Editing a minibinder against a phage head closure protein

A tyrosine juts from a helix of the target, a phage head closure protein from Eubacteriales, and the starting binder, a 65-residue helical miniprotein, gathers greasy side chains around its ring. Nothing here is measured in a lab: every structure is computed, and every effect is judged from the predicted interface.

Target sequence: MWDEVIELGNYIETIVHGEVIQTLEWTTIFANKKSVRQSEFYEARNLGLKPELVFEVHSFEFNNNEKIRFPIGVNGKEYDIIRAYDKGEKTELTVTSFTGGEV

Starting binder: QTEAEENKQDMDEFFKMIEGLPKEERLEIIAEQKEFTDSKLADPQLADERNREMRRALDEAEAAQ

Predicted starting complex, target first:
Amino acid sequence: MWDEVIELGNYIETIVHGEVIQTLEWTTIFANKKSVRQSEFYEARNLGLKPELVFEVHSFEFNNNEKIRFPIGVNGKEYDIIRAYDKGEKTELTVTSFTGGEV
Amino acid sequence: QTEAEENKQDMDEFFKMIEGLPKEERLEIIAEQKEFTDSKLADPQLADERNREMRRALDEAEAAQ
């Protein structure tokens, strides 16, 4: 338990040559990797979403982050966080790679 | 608790969520969920396990009618 290492991502604004740009800032944390429940597949599909994985994290580490990278590193796969379910000390983050920057 | 037992409990809950729907609608939902699972999971063994659970639960639901 708590044997996966993942990166939580937030967009931050930086100034490069007088121009405001957004870059992705990654923070490394521990997590439990879980399969998406079939009931959650059903609910997400009704909203047009395609969940792939659930990462359970300590709630104090989640601050409305938008993305997860797993495996960690620049060659890791990027996911969008489509659901955050707060269970108290733990938060379940359901992710997909298929939303491609959609809002 | 084993991964298989947890997956069976989840599948039972899923079928309970849709059991109030007409049979034709339930079958359409299951087919869509199976296609989604097949297309999104990189692990064929996990996909096969879920598909077997869907088939088994579907057969049980049909027999109960």
């Amino acid at each position: 338990m708590w044997d996966e290492v993942i990166e939580l991502g937030n967009y931050i604004e930086t100034i490069v040559h007088g121009e405001v740009i957004q870059t992705l800032e990654w923070t490394t944390i521990f997590a439990n990797k879980k399969s998406v429940r079939q009931s959650e597949f059903y609910e997400a599909r009704n909203l047009g979403l395609k969940p792939e994985l659930v990462f359970e994290v300590h709630s104090f580490e989640f601050n409305n982050n938008e993305k997860i990278r797993f495996p960690i590193g620049v060659n890791g796969k990027e996911y969008d966080i489509i659901r955050a379910y707060d269970k108290g000390e733990k938060t379940e983050l359901t992710v997909t790679s298929f939303t491609g920057g959609e809002v | 608790q084993t991964e298989a037992e947890e997956n069976k409990q989840d599948m039972d809950e899923f079928f309970k969520m849709i059991e109030g729907l007409p049979k034709e609608e339930r079958l359409e939902i299951i087919a869509e969920q199976k296609e989604f699972t097949d297309s999104k999971l990189a692990d064929p063994q996990l996909a096969d396990e879920r598909n077997r659970e869907m088939r088994r639960a579907l057969d049980e639901a049909e027999a109960a009618q």

That tyrosine is the target's Tyr42, with Gln38, Phe41 and Arg45 nearby. Each step edits the binder and compares the result with the parent sequence, meaning the best design so far.

1. Q: Binder Glu32 forms a salt bridge with target Arg45, and binder Phe36 rests against target Phe41, Lys50 and Pro51. Is the E32D+F36I variant predicted to be the better binder? A: No, it is predicted to be worse. The model cannot place it reliably. Both side chains shrink and may fall short of their partners, but this step cannot separate their effects.

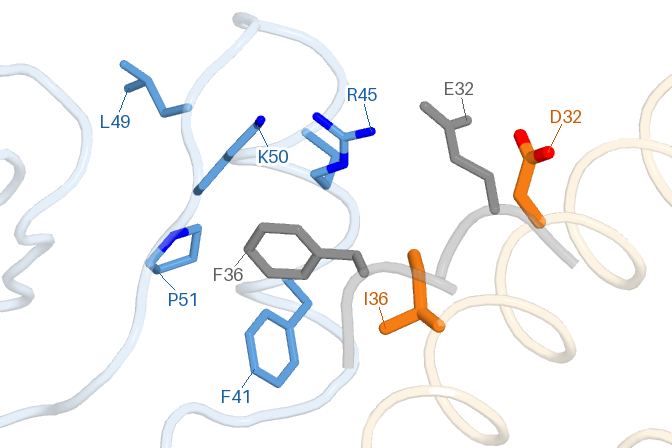
E32D+F36I laid onto the parent's pose near target Phe41, Arg45, Lys50 and Pro51, with old side chains gray, new ones orange and target residues blue. Throughout, dashed lines are the polar contacts of just the one model drawn; a bond that most other predictions lack is treated as absent in the text.

2. Q: Leu21, in a binder loop, only grazes target Tyr42. Does L21H hurt or help predicted binding? A: Neither. His21 makes a hydrogen bond to Tyr42, but a bond at the rim probably gains little over one to water. Leucine stays.

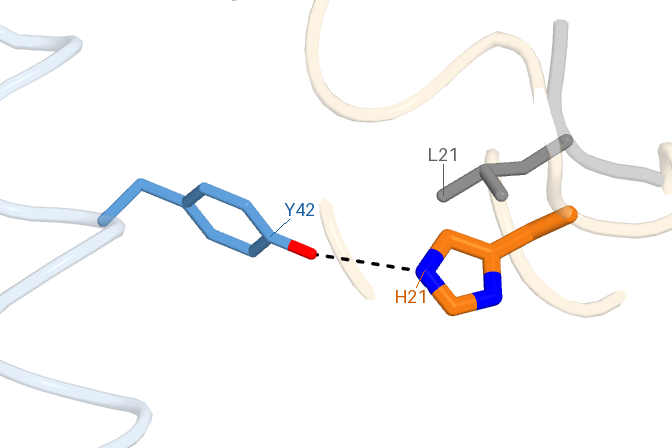
L21H beside target Tyr42.

3. Q: Binder Gln33 hydrogen-bonds to target Gln38 and the Tyr42 backbone, and leans on Phe41 and Tyr42. With Q33L, would the modelled complex be more or less stable? A: About equally stable. The binder settles differently, with Leu33 against target Gln38 and Phe41. Nonpolar contact may offset the lost hydrogen bonds. The edit is not kept.

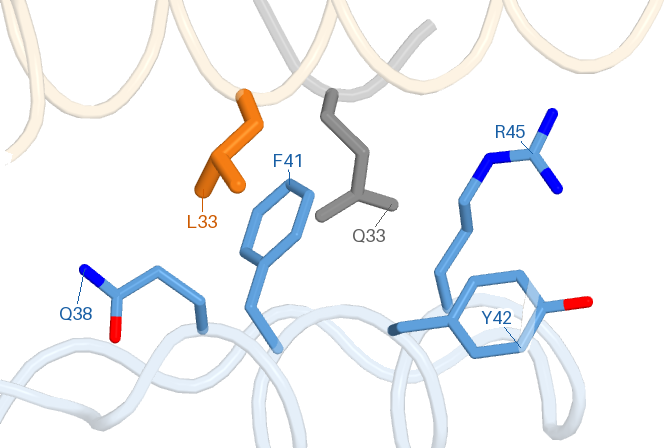
Q33L among target Gln38, Phe41, Tyr42 and Arg45.

4. Q: Binder Phe14, on the first helix, lies against target Gln38, Ser39 and Tyr42. What is the predicted effect of F14Y on binding? A: Negative. No dependable arrangement emerges. Perhaps this spot is fitted closely to phenylalanine and cannot house an added hydroxyl.

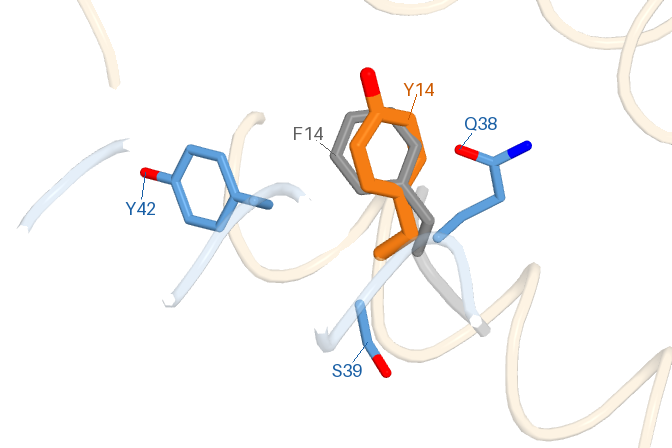
F14Y with target Gln38, Ser39 and Tyr42.

5. Q: Binder Phe36 covers target Phe41, Lys50 and Pro51. How should F36V alone rank against the parent sequence in predicted binding? A: Below it, and again the docking is uncertain. Valine, like the isoleucine in step 1, branches close to the backbone, so it likely lacks the reach needed here and suits a helix less well.

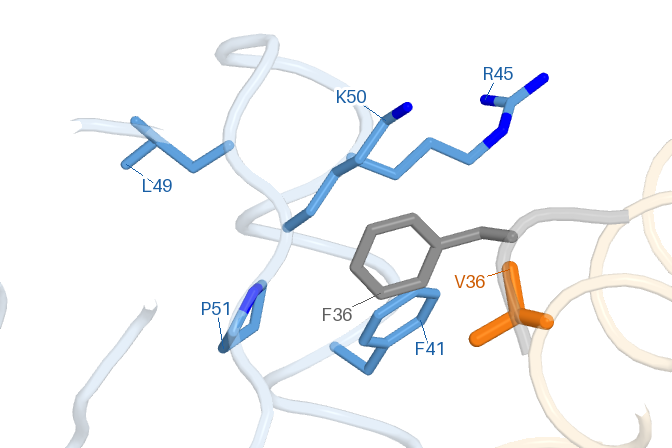
F36V laid onto the parent's pose near target Phe41, Lys50 and Pro51.

6. Q: Binder Lys40, on the second helix, just brushes target Glu52. Is K40Q predicted to bind more tightly than the parent sequence? A: Yes, far more tightly, and it becomes the parent. Gln40 nestles against target Ser35 and Val36 and hydrogen-bonds to the Val36 backbone. Binder Asp43 gains a salt bridge to target Lys33, and binder Gln45 a hydrogen bond to target Glu4, while the first helix loses side-chain packing against Gln38. A neutral amide suits exposed backbone, and it seems to seat the following binder loop against the target's strands.

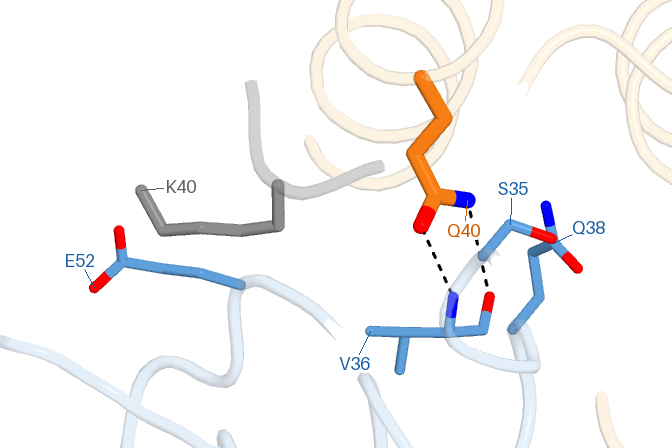
K40Q, with the old binder laid onto the new pose, near target Ser35, Val36, Gln38 and Glu52.

7. Q: Binder Met17 touches target Tyr42 and Glu43, while binder Glu32 pairs with target Arg45. Does M17Y+E32P give a better predicted binder? A: No, a far worse one, with no trustworthy placement. Proline removes the charge and tends to break a helix, and tyrosine may crowd the interface. Either could be responsible.

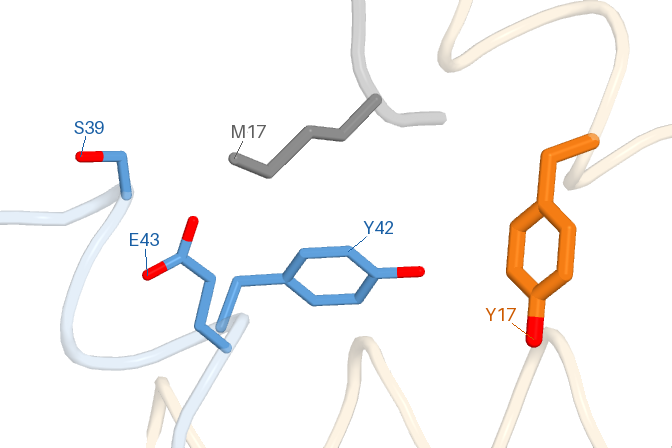
M17Y, from a variant laid onto the parent's pose, near target Ser39, Tyr42 and Glu43.

8. Q: Binder Phe14 now contacts target Ser39 and Tyr42. Does F14I help or hurt binding in the model? A: It hurts badly. Ile14 still reaches both, and Gln38 too, but binder Met17 leaves target Glu43 and binder Gln33 loses its bond to the Gln38 backbone. Taken with F14Y, this suggests that phenylalanine's flat, wholly nonpolar ring is what fits.

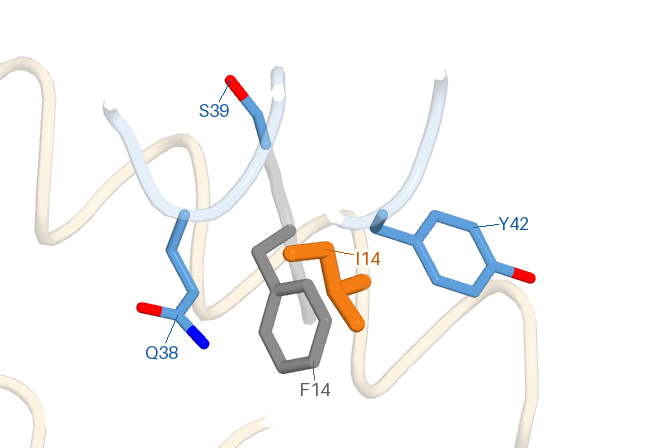
F14I with target Gln38, Ser39 and Tyr42.

9. Q: Binder Glu32 bridges to target Arg45, and Asp48, in the binder loop, hydrogen-bonds to target Ser35. Would E32D+D48G make the predicted complex more or less stable? A: Less stable. Asp32 keeps the salt bridge, but Gly48 makes no lasting contact, and binder Arg50 loses its bonds to Ser35. That casts suspicion on a loosened loop, though neither edit is tested alone.

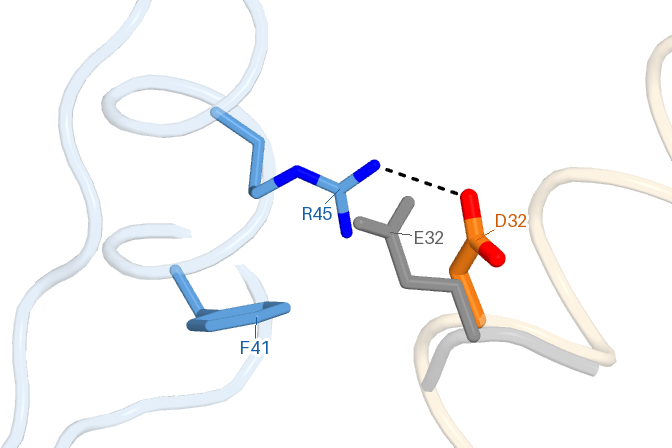
E32D near target Phe41 and Arg45.

10. Q: Asp43, in the same binder loop, forms a salt bridge with target Lys33. What effect is D43S expected to have on binding? A: Strongly negative. Ser43 hardly reaches Lys33, and binder Gln45 loses its hydrogen bonds to target Glu4 and Lys33. The charge pair probably anchors this stretch of loop.

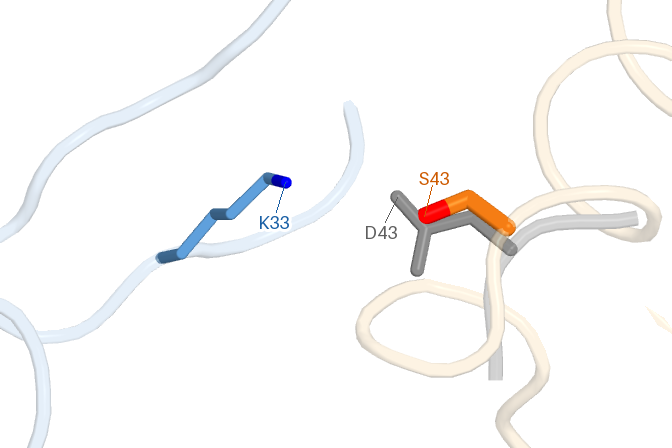
D43S beside target Lys33.

11. Q: Binder Asp48 hydrogen-bonds to target Ser35. Where does D48K rank against the parent sequence for predicted binding? A: Below it. Lys48 finds no stable partner, and binder Leu46 and Arg50 also lose contacts with Ser35. Since the glycine variant fell too, the short acidic side chain may help organize the loop.

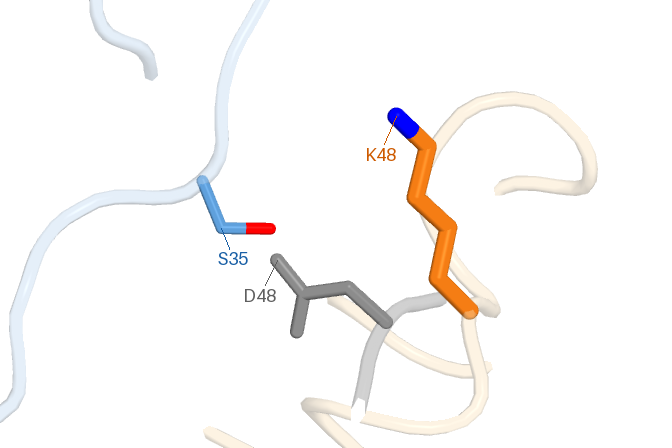
D48K beside target Ser35.

12. Q: Binder Phe36 now sits against target Val36 and Phe41. Does F36M bind more tightly than the parent sequence in the prediction? A: No, predicted binding is essentially unchanged. Met36 keeps both partners and adds Gln38, while nearby contacts come and go. Long and flexible, methionine apparently has the reach that the branched residues lacked. The parent stays as it is.

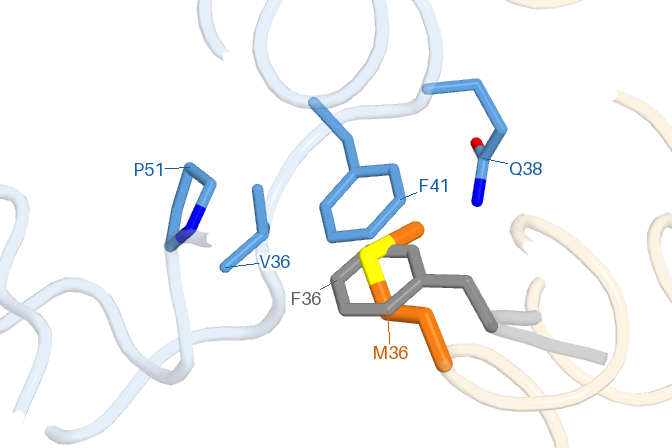
F36M among target Val36, Gln38, Phe41 and Pro51.

13. Q: Binder Phe36 meets target Val36 and Phe41, and binder Gln45 hydrogen-bonds to target Glu4 and Lys33. Is F36M+Q45K predicted to be the better binder? A: Yes, and both edits are carried forward. Met36 sits as in step 12, while Lys45 forms salt bridges with target Asp3 and Glu4 and still lies along Lys33. Because F36M alone was neutral, the gain most likely comes from a positive charge meeting this acidic patch.

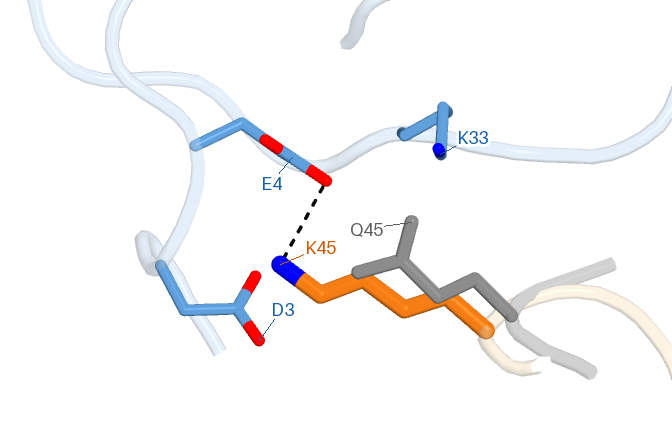
Q45K with target Asp3, Glu4 and Lys33.

14. Q: On the binder's third helix, Arg52 has no regular target partner and Met54 touches target Gln38. Does R52K+M54Q hurt or help predicted binding? A: It hurts greatly. Neither new residue holds on to the target, and binder Met36 and Arg50 lose Gln38. Methionine is the likelier loss, being at the interface, but this pair alone cannot show that.

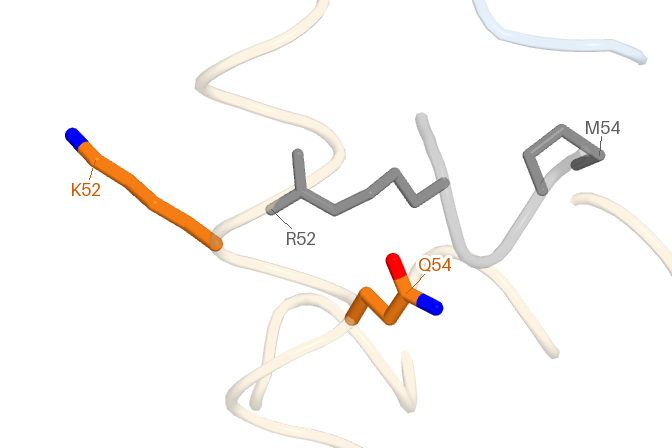
M54Q+R52K, with the old binder laid onto the new pose and no target residue near enough to draw.

15. Q: Binder Arg50 hydrogen-bonds to target Gln38, and binder Met54 presses against it. With R50F+M54F, would the computed complex be more or less stable? A: Less stable. Both rings contact Gln38, but the hydrogen bond goes, and binder Gln33 and Met36 no longer lie against it. The rings may be crowding out their neighbours, though the blame cannot be divided.

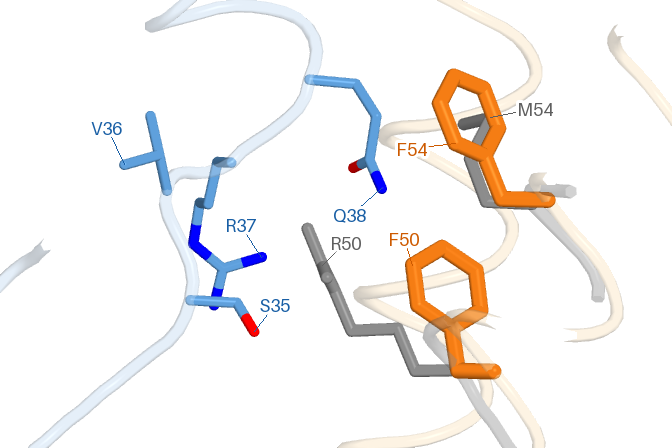
R50F+M54F near target Ser35, Val36, Arg37 and Gln38.

16. Q: Binder Met54 lies against target Gln38. What is the predicted effect on binding of M54Q by itself? A: Strongly negative, enough to account for step 14. Here Gln54 touches Gln38 and even hydrogen-bonds to it, yet binder Met36 and Arg50 again lose that residue. A flexible nonpolar side chain probably keeps the binder's helices arranged around Gln38 in a way that an amide cannot.

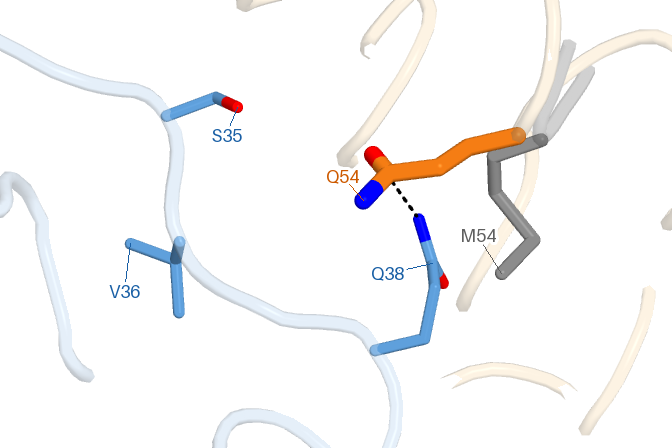
M54Q, with the old binder laid onto the new pose, near target Ser35, Val36 and Gln38.

17. Q: Binder Glu35 only skims target Lys50, while binder Lys45 pairs with target Asp3 and Glu4. How does E35D+K45I rank against the parent sequence in predicted binding? A: Far below it. The binder moves on the target, and neither new residue keeps a contact. Losing the lysine's salt bridges is the likelier cause, in line with step 13, although E35D may contribute.

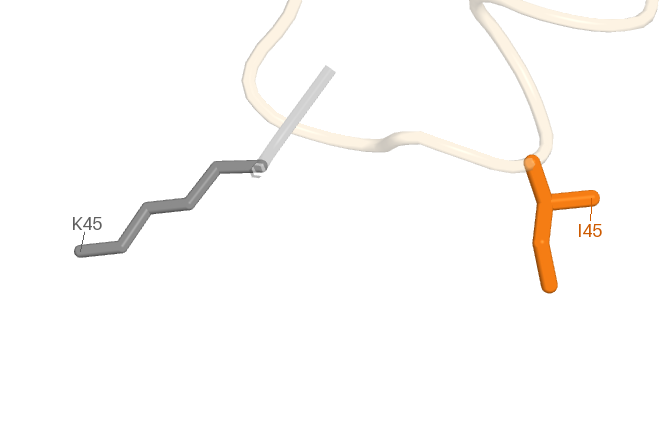
K45I, with the old binder laid onto the new pose and no target residue near enough to draw.

18. Q: Binder Ile29 rests on target Tyr42 and Arg45. Is I29S expected to bind more tightly than the parent sequence? A: No, predicted binding is about the same. Ser29 still touches Tyr42 but gives up Arg45. Other binder residues around the tyrosine may make bulk here dispensable. The edit is not adopted.

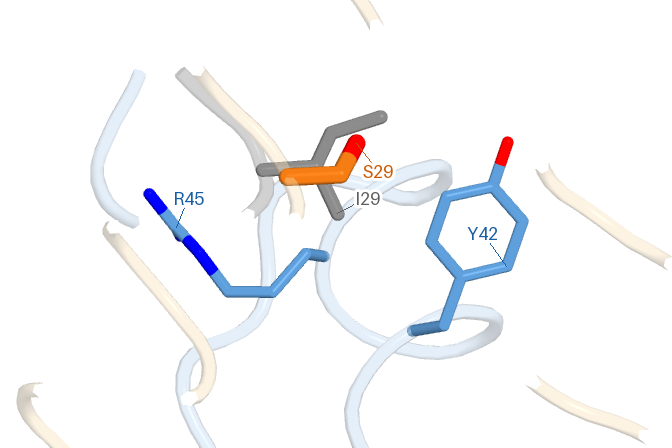
I29S with target Tyr42 and Arg45.

The best design overall comes from step 13 and carries F36M+K40Q+Q45K. Its interface is confidently modelled, and it is predicted to bind far better than the starting binder.

Final binder: QTEAEENKQDMDEFFKMIEGLPKEERLEIIAEQKEMTDSQLADPKLADERNREMRRALDEAEAAQ

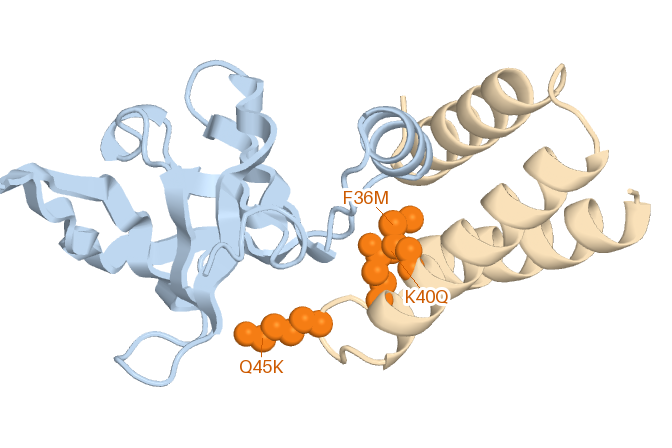
The whole final complex, with the target pale blue, the binder pale orange and the side chains that differ from the start as orange spheres.

What does this target want? On its helix, the predictions favor nonpolar cover for Tyr42, Phe41 and Gln38. In the binder, that means phenylalanine at 14, a long side chain such as phenylalanine or methionine at 36, and methionine at 54. Binder Met17 and Ile18 add to the cover, Glu32 pairs with target Arg45, and Arg50 bonds to target Gln38, though none of these is tested alone.

Along the target's strands and loops, the predictions favor matched polar groups: binder glutamine at 40 for the Val36 backbone, aspartate at 43 for Lys33, and lysine at 45 for Asp3 and Glu4. Aspartate at 48 is also worth keeping, although its bond to target Ser35 is not evident in the final model. Binder positions 21, 29 and 33 each tolerate the replacement tried.

The predictions weigh against tyrosine or isoleucine at binder position 14, short branched residues at 36, glutamine at 54, and removing the loop's charges. Variants with proline in the second helix or paired rings beside Gln38 also fare worse. A new contact alone is no sign of progress, so check what the neighbouring residues give up.